An arginine projects from a helix of this bacterial anti-sigma factor antagonist, offering a positive charge beside a patch of leucine and valine side chains. Our binder is a nanobody directed at that surface. Every structure and outcome here is computed, and none comes from a laboratory measurement.

Target sequence: MAFNIESEIINNAAKLTLIGELDGGTAPLFKEKIEEVAQAEISKLVLMMDQLEYMSSAGLRILVFAKQKMGSGVEIFLVGTQEMVNDTIEQTGLHHSFHLVESYDFHS

Starting nanobody: QVQLQESGGGLVQPGGSLRLSCAASGSIGHFALMGWYRQDPGKGRELVALIFSDGTTYYAGSVKGRFTISRDNAKNTVYLEMSSLKPEDTAVYYCNAARADPGGRLQAFWGQGTQVTVSS

This is the structural model for those sequences.
């Protein structure tokens, strides 16, 4: 499946929907979207990852970039990570630096 | 087969500095990322710092500004420069290196650990 990423601002949250495979060739698209939403005044970055089938180390690097770019005032949620993607995140210990959850309520 | 060997741990006074090194040997290939982790007795292992092959770095909030991670790709070695050390930094420090296997999964390798003790 081709990689696709869509964004939407809902209240004080940026919702990014990641679809397909995130690798060295597609990581720049993810980075561009992070840079775009970072210009908004948000307190939460919510990555919808239930349709993300694969993530390489390039994708991990962009997650790290997002953490640094958004700063300490922005909480980052990784929603619905599939088994392989979740395993990749946990092997690096980065799961302690993000909120891994099954769902997110944008209206709370 | 990849082996990681840490060095540079020891006892230091609060405010002091240490430099940890971790050299990789064996069938090394290309490491997509290398990192340092630490573990206190009775607690889980915590990520301290990561460095990717392109030089991108990440630091845990508790060490940011005090620790610096770097890598020497020619020597397949990762370093952790630790300054302004606090008693809270006391832990066993573990080196980690990871590469992609042919299926795209990360395969991680761990060192044996080196003790860092910060005490007056």
């Amino acid at each position: 499946m081709a990689f696709n990423i869509e964004s939407e601002i809902i209240n004080n949250a940026a919702k990014l929907t990641l679809i397909g495979e995130l690798d060295g060739g597609t990581a720049p698209l993810f980075k561009e979207k992070i840079e775009e939403v970072a210009q908004a005044e948000i307190s939460k970055l919510v990555l919808m990852m239930d349709q993300l089938e694969y993530m390489s180390s390039a994708g991990l690097r962009i997650l790290v970039f997002a953490k640094q770019k958004m700063g300490s005032g922005v909480e980052i949620f990784l929603v619905g990570t599939q088994e392989m993607v979740n395993d990749t995140i946990e092997q690096t210990g980065l799961h302690h630096s993000f909120h891994l959850v099954e769902s997110y309520d944008f209206h709370s | 087969q990849v082996q990681l060997q840490e060095s540079g741990g020891g006892l230091v006074q609060p405010g002091g500095s240490l430099r940890l090194s971790c050299a990789a040997s064996g069938s090394i290939g290309h490491f997509a990322l290398m990192g340092w982790y630490r573990q206190d007795p009775g607690k889980g292992r915590e990520l301290v710092a990561l460095i990717f092959s392109d030089g991108t770095t990440y630091y845990a909030g508790s060490v940011k500004g005090r620790f610096t991670i770097s890598r020497d790709n020619a020597k397949n070695t990762v370093y952790l420069e630790m300054s302004s050390l606090k008693p809270e930094d006391t832990a066993v420090y573990y080196c980690n290196a990871a590469r992609a296997d042919p299926g795209g999964r990360l395969q991680a390798f761990w060192g044996q650990g080196t003790q860092v003790t910060v005490s007056s």

Numbering runs sequentially along each chain, without an antibody numbering scheme. At the start, the binder's CDR2 loop lies against the target's Leu60, Arg61, Val64 and Leu94, with binder Asp54 forming a salt bridge to the arginine. Framework residues cover target residues 92 to 94, and CDR3 reaches the target's Tyr54, Met84 and Thr88. Each round alters the running best, initially this design, and substitutions always refer to the binder.

Does Y58I leave predicted binding unchanged? No, it goes down. In CDR2, Tyr58 rests against the target's Val64 and Leu94 and hydrogen-bonds to Ser97. Isoleucine keeps Val64 and picks up Gln68, but loses Leu94 and Ser97. The shorter, branched side chain probably cannot span this patch as a ring does.

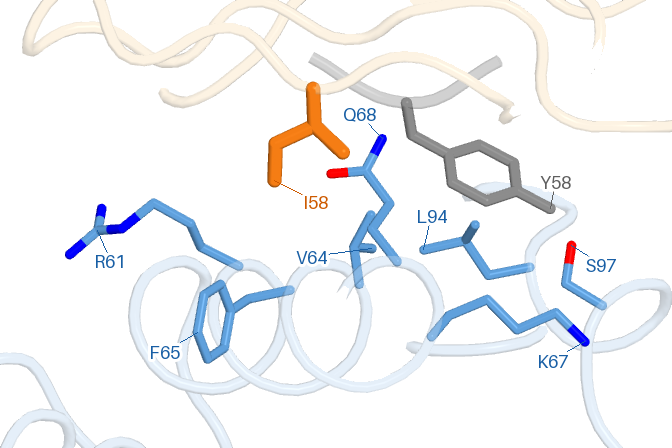
Y58I near target Val64, Gln68, Leu94 and Ser97, with the old side chain gray, the new one orange and target residues blue. Throughout, dashed lines are the polar contacts of just the one model drawn; the text goes by what most predictions agree on, which may be fewer bonds.

How does A108E stack up against the running best on predicted binding? It comes out ahead, and is carried forward. Both alanine and glutamate at this CDR3 position only graze the target's Gln91. Elsewhere, binder Tyr58 gains packing against Ser97, while Leu33 leaves Thr92 and Gly104 loses its backbone hydrogen bond to Tyr54. Glutamate could suit a neighboring amide, but these contacts do not explain the gain.

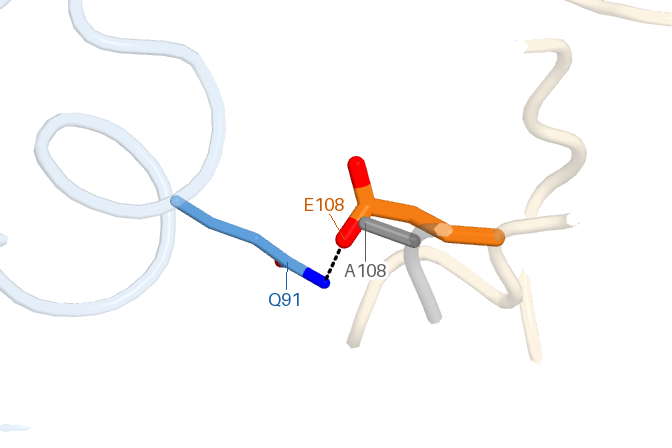
A108E beside target Gln91.

If we introduce L106Y, should we expect the binder to improve? No, expect a steep decline. In the running best, Leu106 of CDR3 hydrogen-bonds through its backbone to the target's Gln91. With tyrosine, no reliable binding arrangement emerges. Tyrosine has the same backbone groups, so its ring may be disturbing how the loop sits.

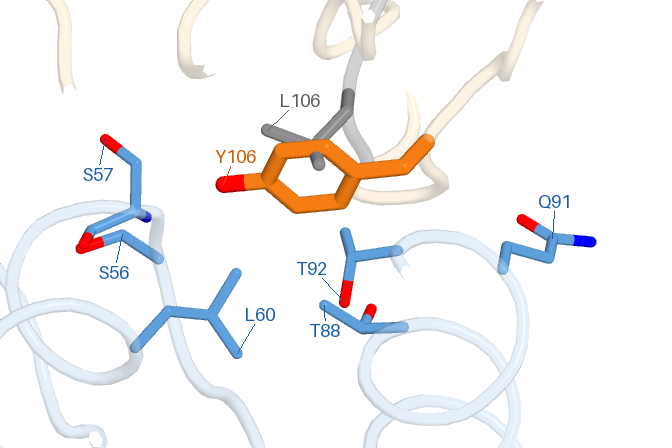
L106Y near target Leu60, Thr88, Gln91 and Thr92.

Suppose the running best acquires Y58F: which way does predicted binding move? Upward, and Phe58 joins Glu108 in the running best. Removing the hydroxyl sacrifices the hydrogen bond to the target's Ser97, yet the ring still lies against Val64, Leu94 and Ser97. The ring seems to be what counts, and the bond may not repay the cost of drawing a hydroxyl out of water.

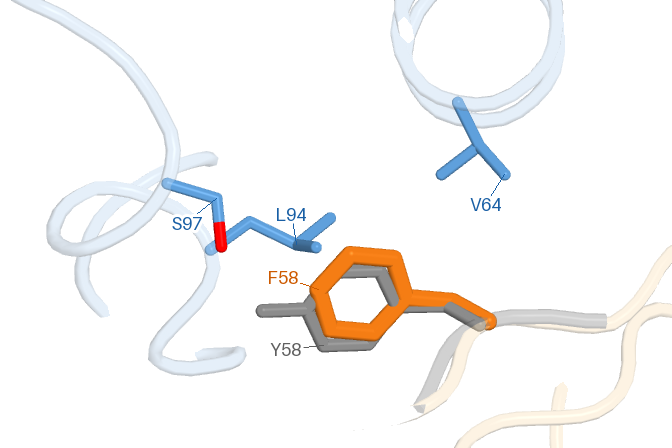
Y58F beside target Val64, Leu94 and Ser97.

Rate F52H for predicted binding: helps, hurts or neutral? It hurts badly. Phe52 in CDR2 nestles against the target's Leu60, Arg61 and Val64, whereas the histidine variant cannot be placed with confidence. A smaller, polar ring is plausibly a poor partner for two aliphatic side chains and an arginine.

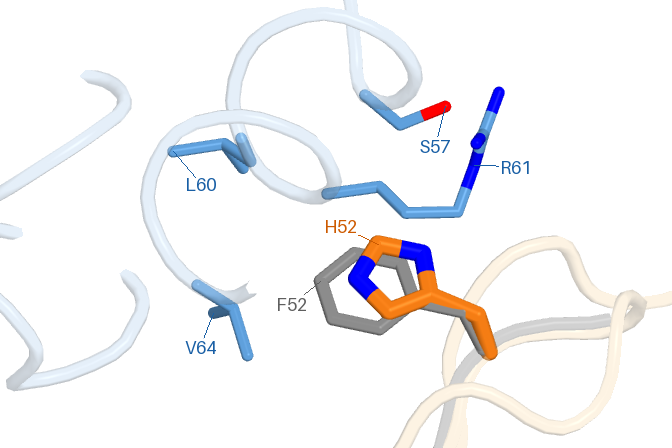
F52H, laid onto the earlier design's pose, near target Leu60, Arg61 and Val64.

Is predicted binding the same after L106Q? No, it falls sharply. Leu106's backbone bond to the target's Gln91 gives way to an uncertain placement of the whole binder. Glutamine is flexible and not much larger than leucine, which suggests that avoiding bulk is not enough and that nonpolar character may matter too.

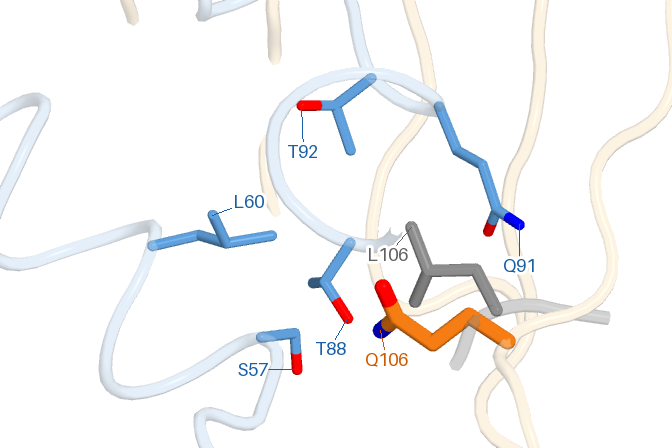
L106Q near target Leu60, Thr88, Gln91 and Thr92.

Where does T57F+L106I stand against the running best? Far behind it in the prediction. Binder Thr57 and Leu106 both make backbone hydrogen bonds, to the target's Gln68 and Gln91 respectively, and the variant has no dependable pose. Changing a side chain can unsettle the backbone beneath it, but this round cannot separate the two substitutions.

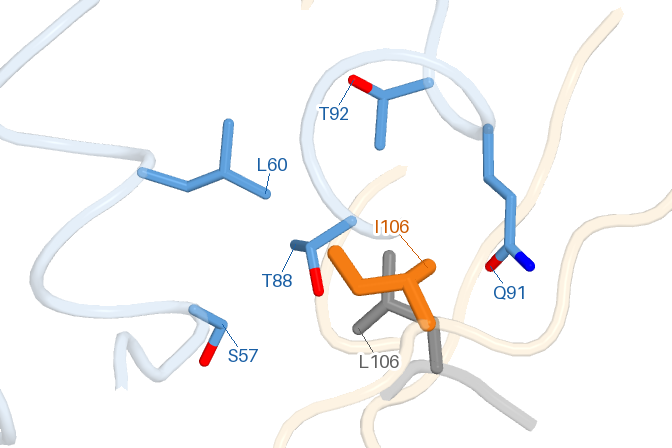
The L106I substitution near target Leu60, Thr88, Gln91 and Thr92.

Should we expect an improvement from G104D+L106Y? No, expect a large decline. Binder Gly104 has a backbone hydrogen bond to the target's Thr88, while Asp104 merely brushes Tyr54. Tyr106 leans against Gln91 without leucine's backbone bond, and binder Arg105 loses a salt bridge to the target's Asp87. Tyrosine already fares poorly alone, so aspartate's share is unclear.

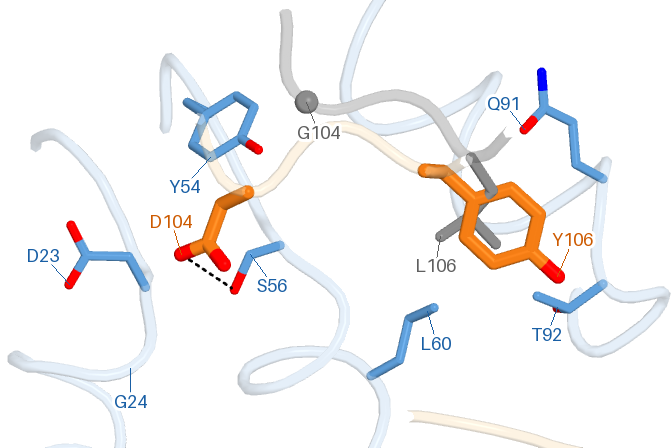
G104D+L106Y near target Tyr54, Leu60, Gln91 and Thr92.

With G103W added, which direction does modelled binding take? Steeply downward. Gly103 in CDR3 lightly touches the target's Tyr54 and Met84, and tryptophan only skims Tyr54. Binder Gly104 regains its bond to Tyr54, but Arg105 loses the Asp87 salt bridge and framework Leu47 leaves the target's Gly93 and Leu94. The bulky ring apparently disturbs distant packing while adding little of its own.

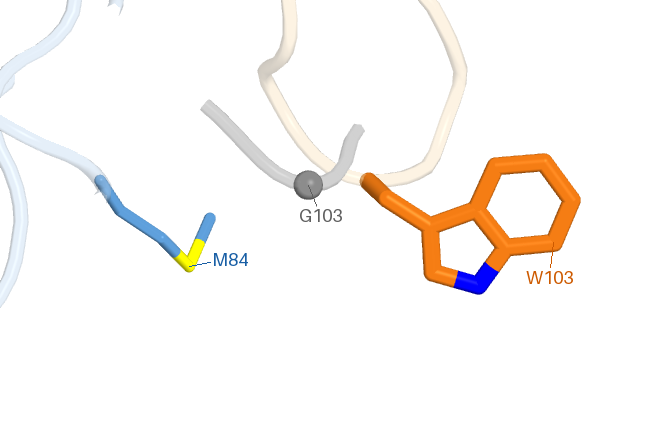
G103W near target Met84.

Does F58W help, hurt or make no difference? It hurts predicted binding severely. Phe58 fits against the target's Val64, Leu94 and Ser97, but with tryptophan the complex becomes uncertain. Being aromatic is evidently not sufficient, and the fused rings may be too large for the space.

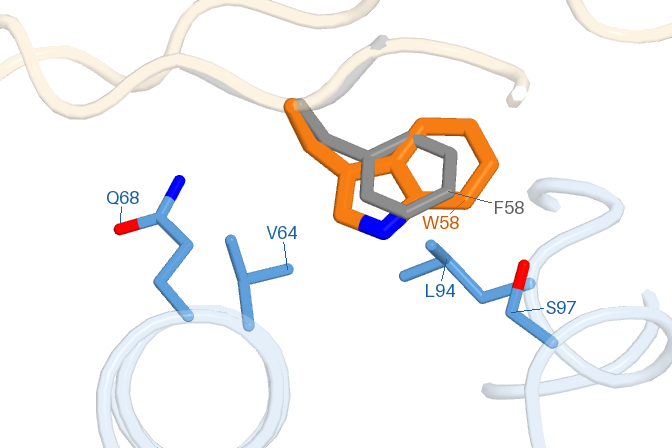
F58W, laid onto the earlier design's pose, near target Val64, Gln68, Leu94 and Ser97.

Does L106W leave computed binding where it is? No, it drops a long way. Leucine allows a backbone bond to the target's Gln91, while tryptophan yields no trustworthy pose. Together with the tyrosine result, this suggests that the position accommodates large rings poorly.

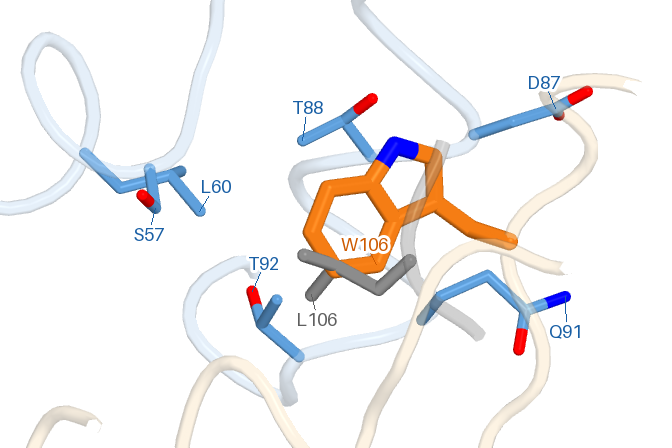
L106W near target Leu60, Thr88, Gln91 and Thr92.

How does G103N compare with the running best on predicted binding? It is roughly level, and Gly103 stays. Asparagine makes the same glancing contact with the target's Tyr54 and Met84, so a modest side chain seems to fit where tryptophan does not. Binder Arg105 again loses its salt bridge to Asp87, suggesting that this pairing contributes little.

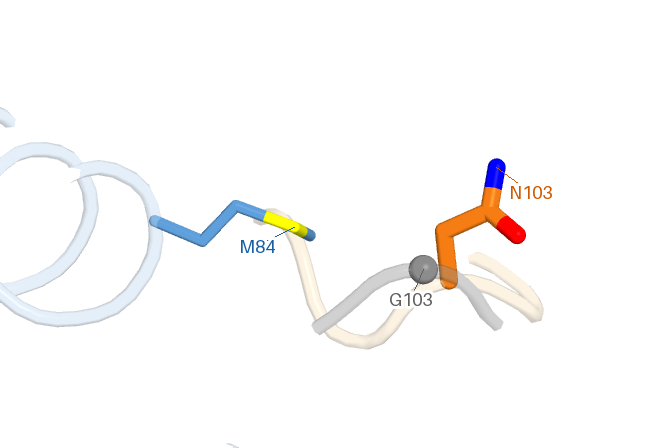
G103N near target Met84.

If we introduce G103N+G104S, is the binder likely to improve? No, a large decline is predicted. The light contacts of Gly103 and the backbone bond from Gly104 to the target's Thr88 give way to an unresolved pose. Since G103N alone is tolerated, the trouble probably lies with Ser104 or with replacing both flexible glycines together.

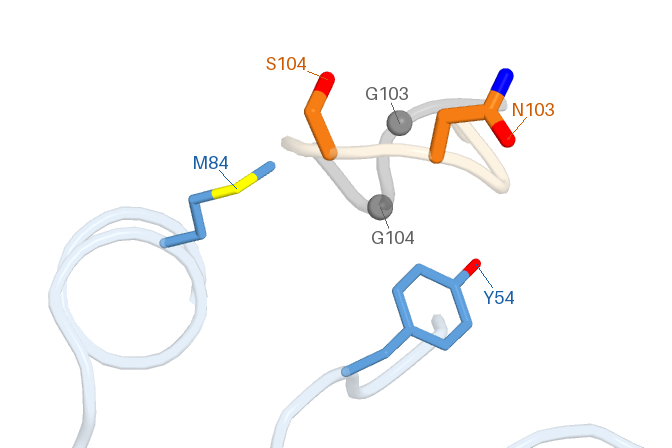
G103N+G104S near target Tyr54 and Met84.

Imagine the running best with G103L+R105W: where does predicted binding go? Far down. Leu103 gains a backbone hydrogen bond to the target's Tyr54, and Trp105 settles against Met84 in place of arginine's pairing with Asp87. These reasonable-looking contacts do not explain the drop, and neither substitution can be singled out.

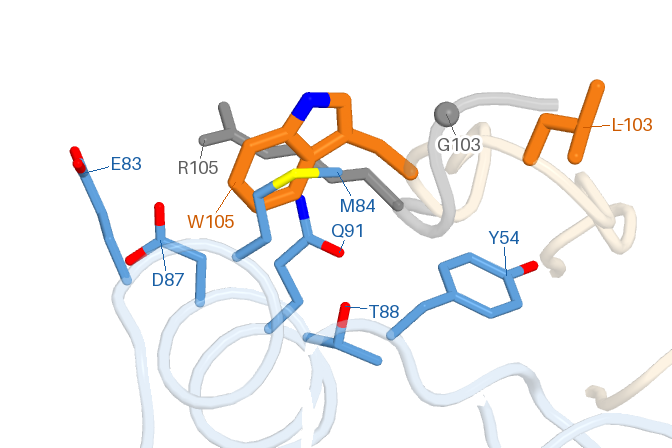
G103L+R105W near target Tyr54, Met84 and Asp87.

Would you rate F52W as helpful, harmful or neutral? Very harmful to predicted binding. Tryptophan keeps phenylalanine's contacts with the target's Leu60, Arg61 and Val64, and adds packing against Ser57 and a hydrogen bond to its backbone. However, the binder shifts position. Making room for the larger ring may cost more than the new contacts return.

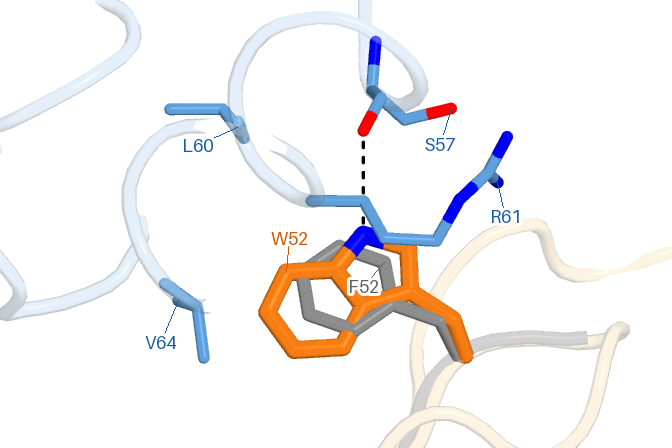
F52W beside target Ser57, Leu60, Arg61 and Val64.

Is predicted binding unaffected by L106I alone? No, it falls heavily. The leucine design bonds to the target's Gln91 through this residue's backbone, while the isoleucine design finds no convincing pose, even without T57F. These side chains match in size and are both nonpolar, so branching next to the backbone is the likely problem.

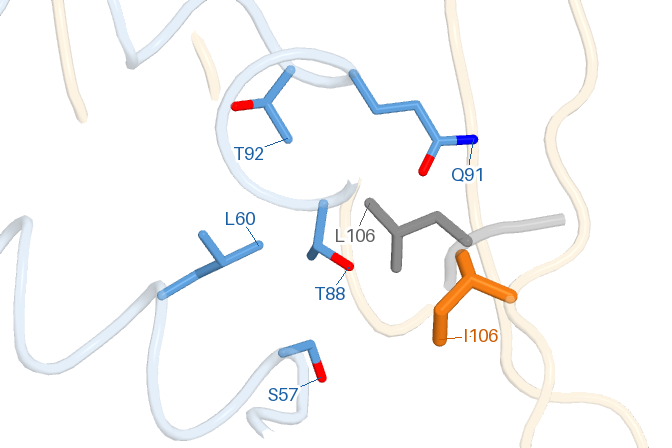
L106I, laid onto the earlier design's pose, near target Leu60, Thr88, Gln91 and Thr92.

How does F58H+E108A measure up to the running best? It falls behind on predicted binding. His58 keeps the target's Val64 and Leu94 and hydrogen-bonds to Ser97, in place of phenylalanine's packing there. Glu108 lies against Gln91 in the running best, whereas alanine makes no lasting contact. Undoing an earlier gain could account for the decline, so histidine cannot be judged separately.

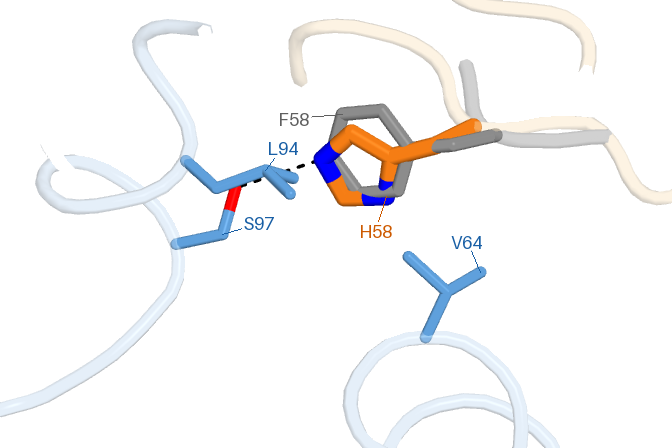
The F58H substitution beside target Val64, Leu94 and Ser97.

Should we expect A100D+G104K to improve the binder? Yes, a large improvement is predicted, and both are kept. Ala100 in CDR3 has no stable target contact, but aspartate sits against Ser56 and Ser57 and hydrogen-bonds to both the backbone and side chain of Ser57. Lys104 gives up glycine's bond to Thr88 and only brushes Tyr54, Met84 and Thr88. Binder Arg105 trades the Asp87 salt bridge for packing against Gln91, and Leu106 gains contact with Thr88. A carboxylate suits the hydroxyl and backbone NH donors near a helix's start, making Asp100 a plausible contributor, though neither substitution is tested alone.

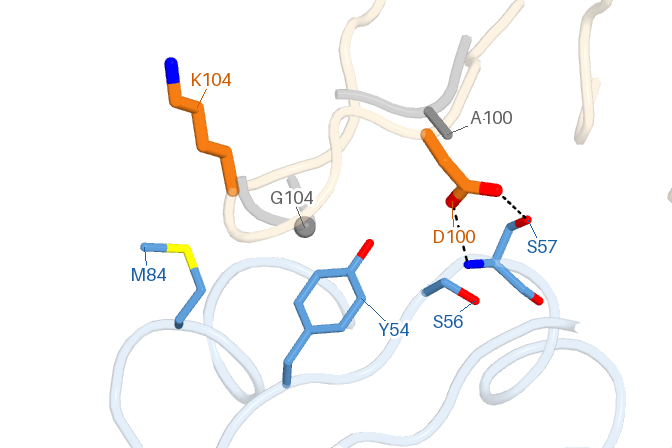
A100D+G104K near target Tyr54, Ser56, Ser57 and Met84.

The best design overall carries Y58F+A100D+G104K+A108E. It is predicted to bind far better than the start, with a confidently modelled interface.

Final nanobody: QVQLQESGGGLVQPGGSLRLSCAASGSIGHFALMGWYRQDPGKGRELVALIFSDGTTFYAGSVKGRFTISRDNAKNTVYLEMSSLKPEDTAVYYCNAARDDPGKRLQEFWGQGTQVTVSS

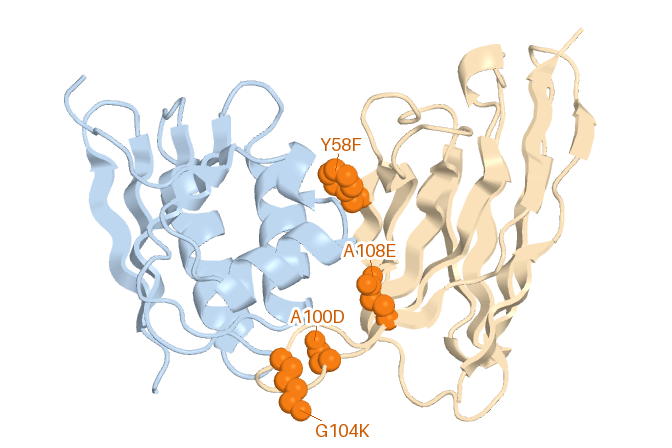
The final complex, with the target pale blue, the binder pale orange and the side chains that differ from the start as orange spheres.

For this target, the predictions favor a closely fitted nonpolar core: binder Phe52 against Leu60, Arg61 and Val64, Phe58 against Val64, Leu94 and Ser97, and Leu106 against Thr88 and Gln91. Around it, they favor Glu108, which hydrogen-bonds to the target's Gln91 in the final model, and Asp100 at the target's Ser57, introduced together with Lys104. Binder Tyr37, Leu47 and Leu50 cover target residues 92 to 94, while binder Asp54 pairs with Arg61 and the Thr57 backbone bonds to Gln68, although these contacts are not individually tested.

The predictions argue against tryptophan at binder positions 52, 58, 103 and 106, histidine at 52, isoleucine at 58, and every replacement tried for Leu106. They favor preserving the size and shape of the core side chains and seeking polar partners at the edges.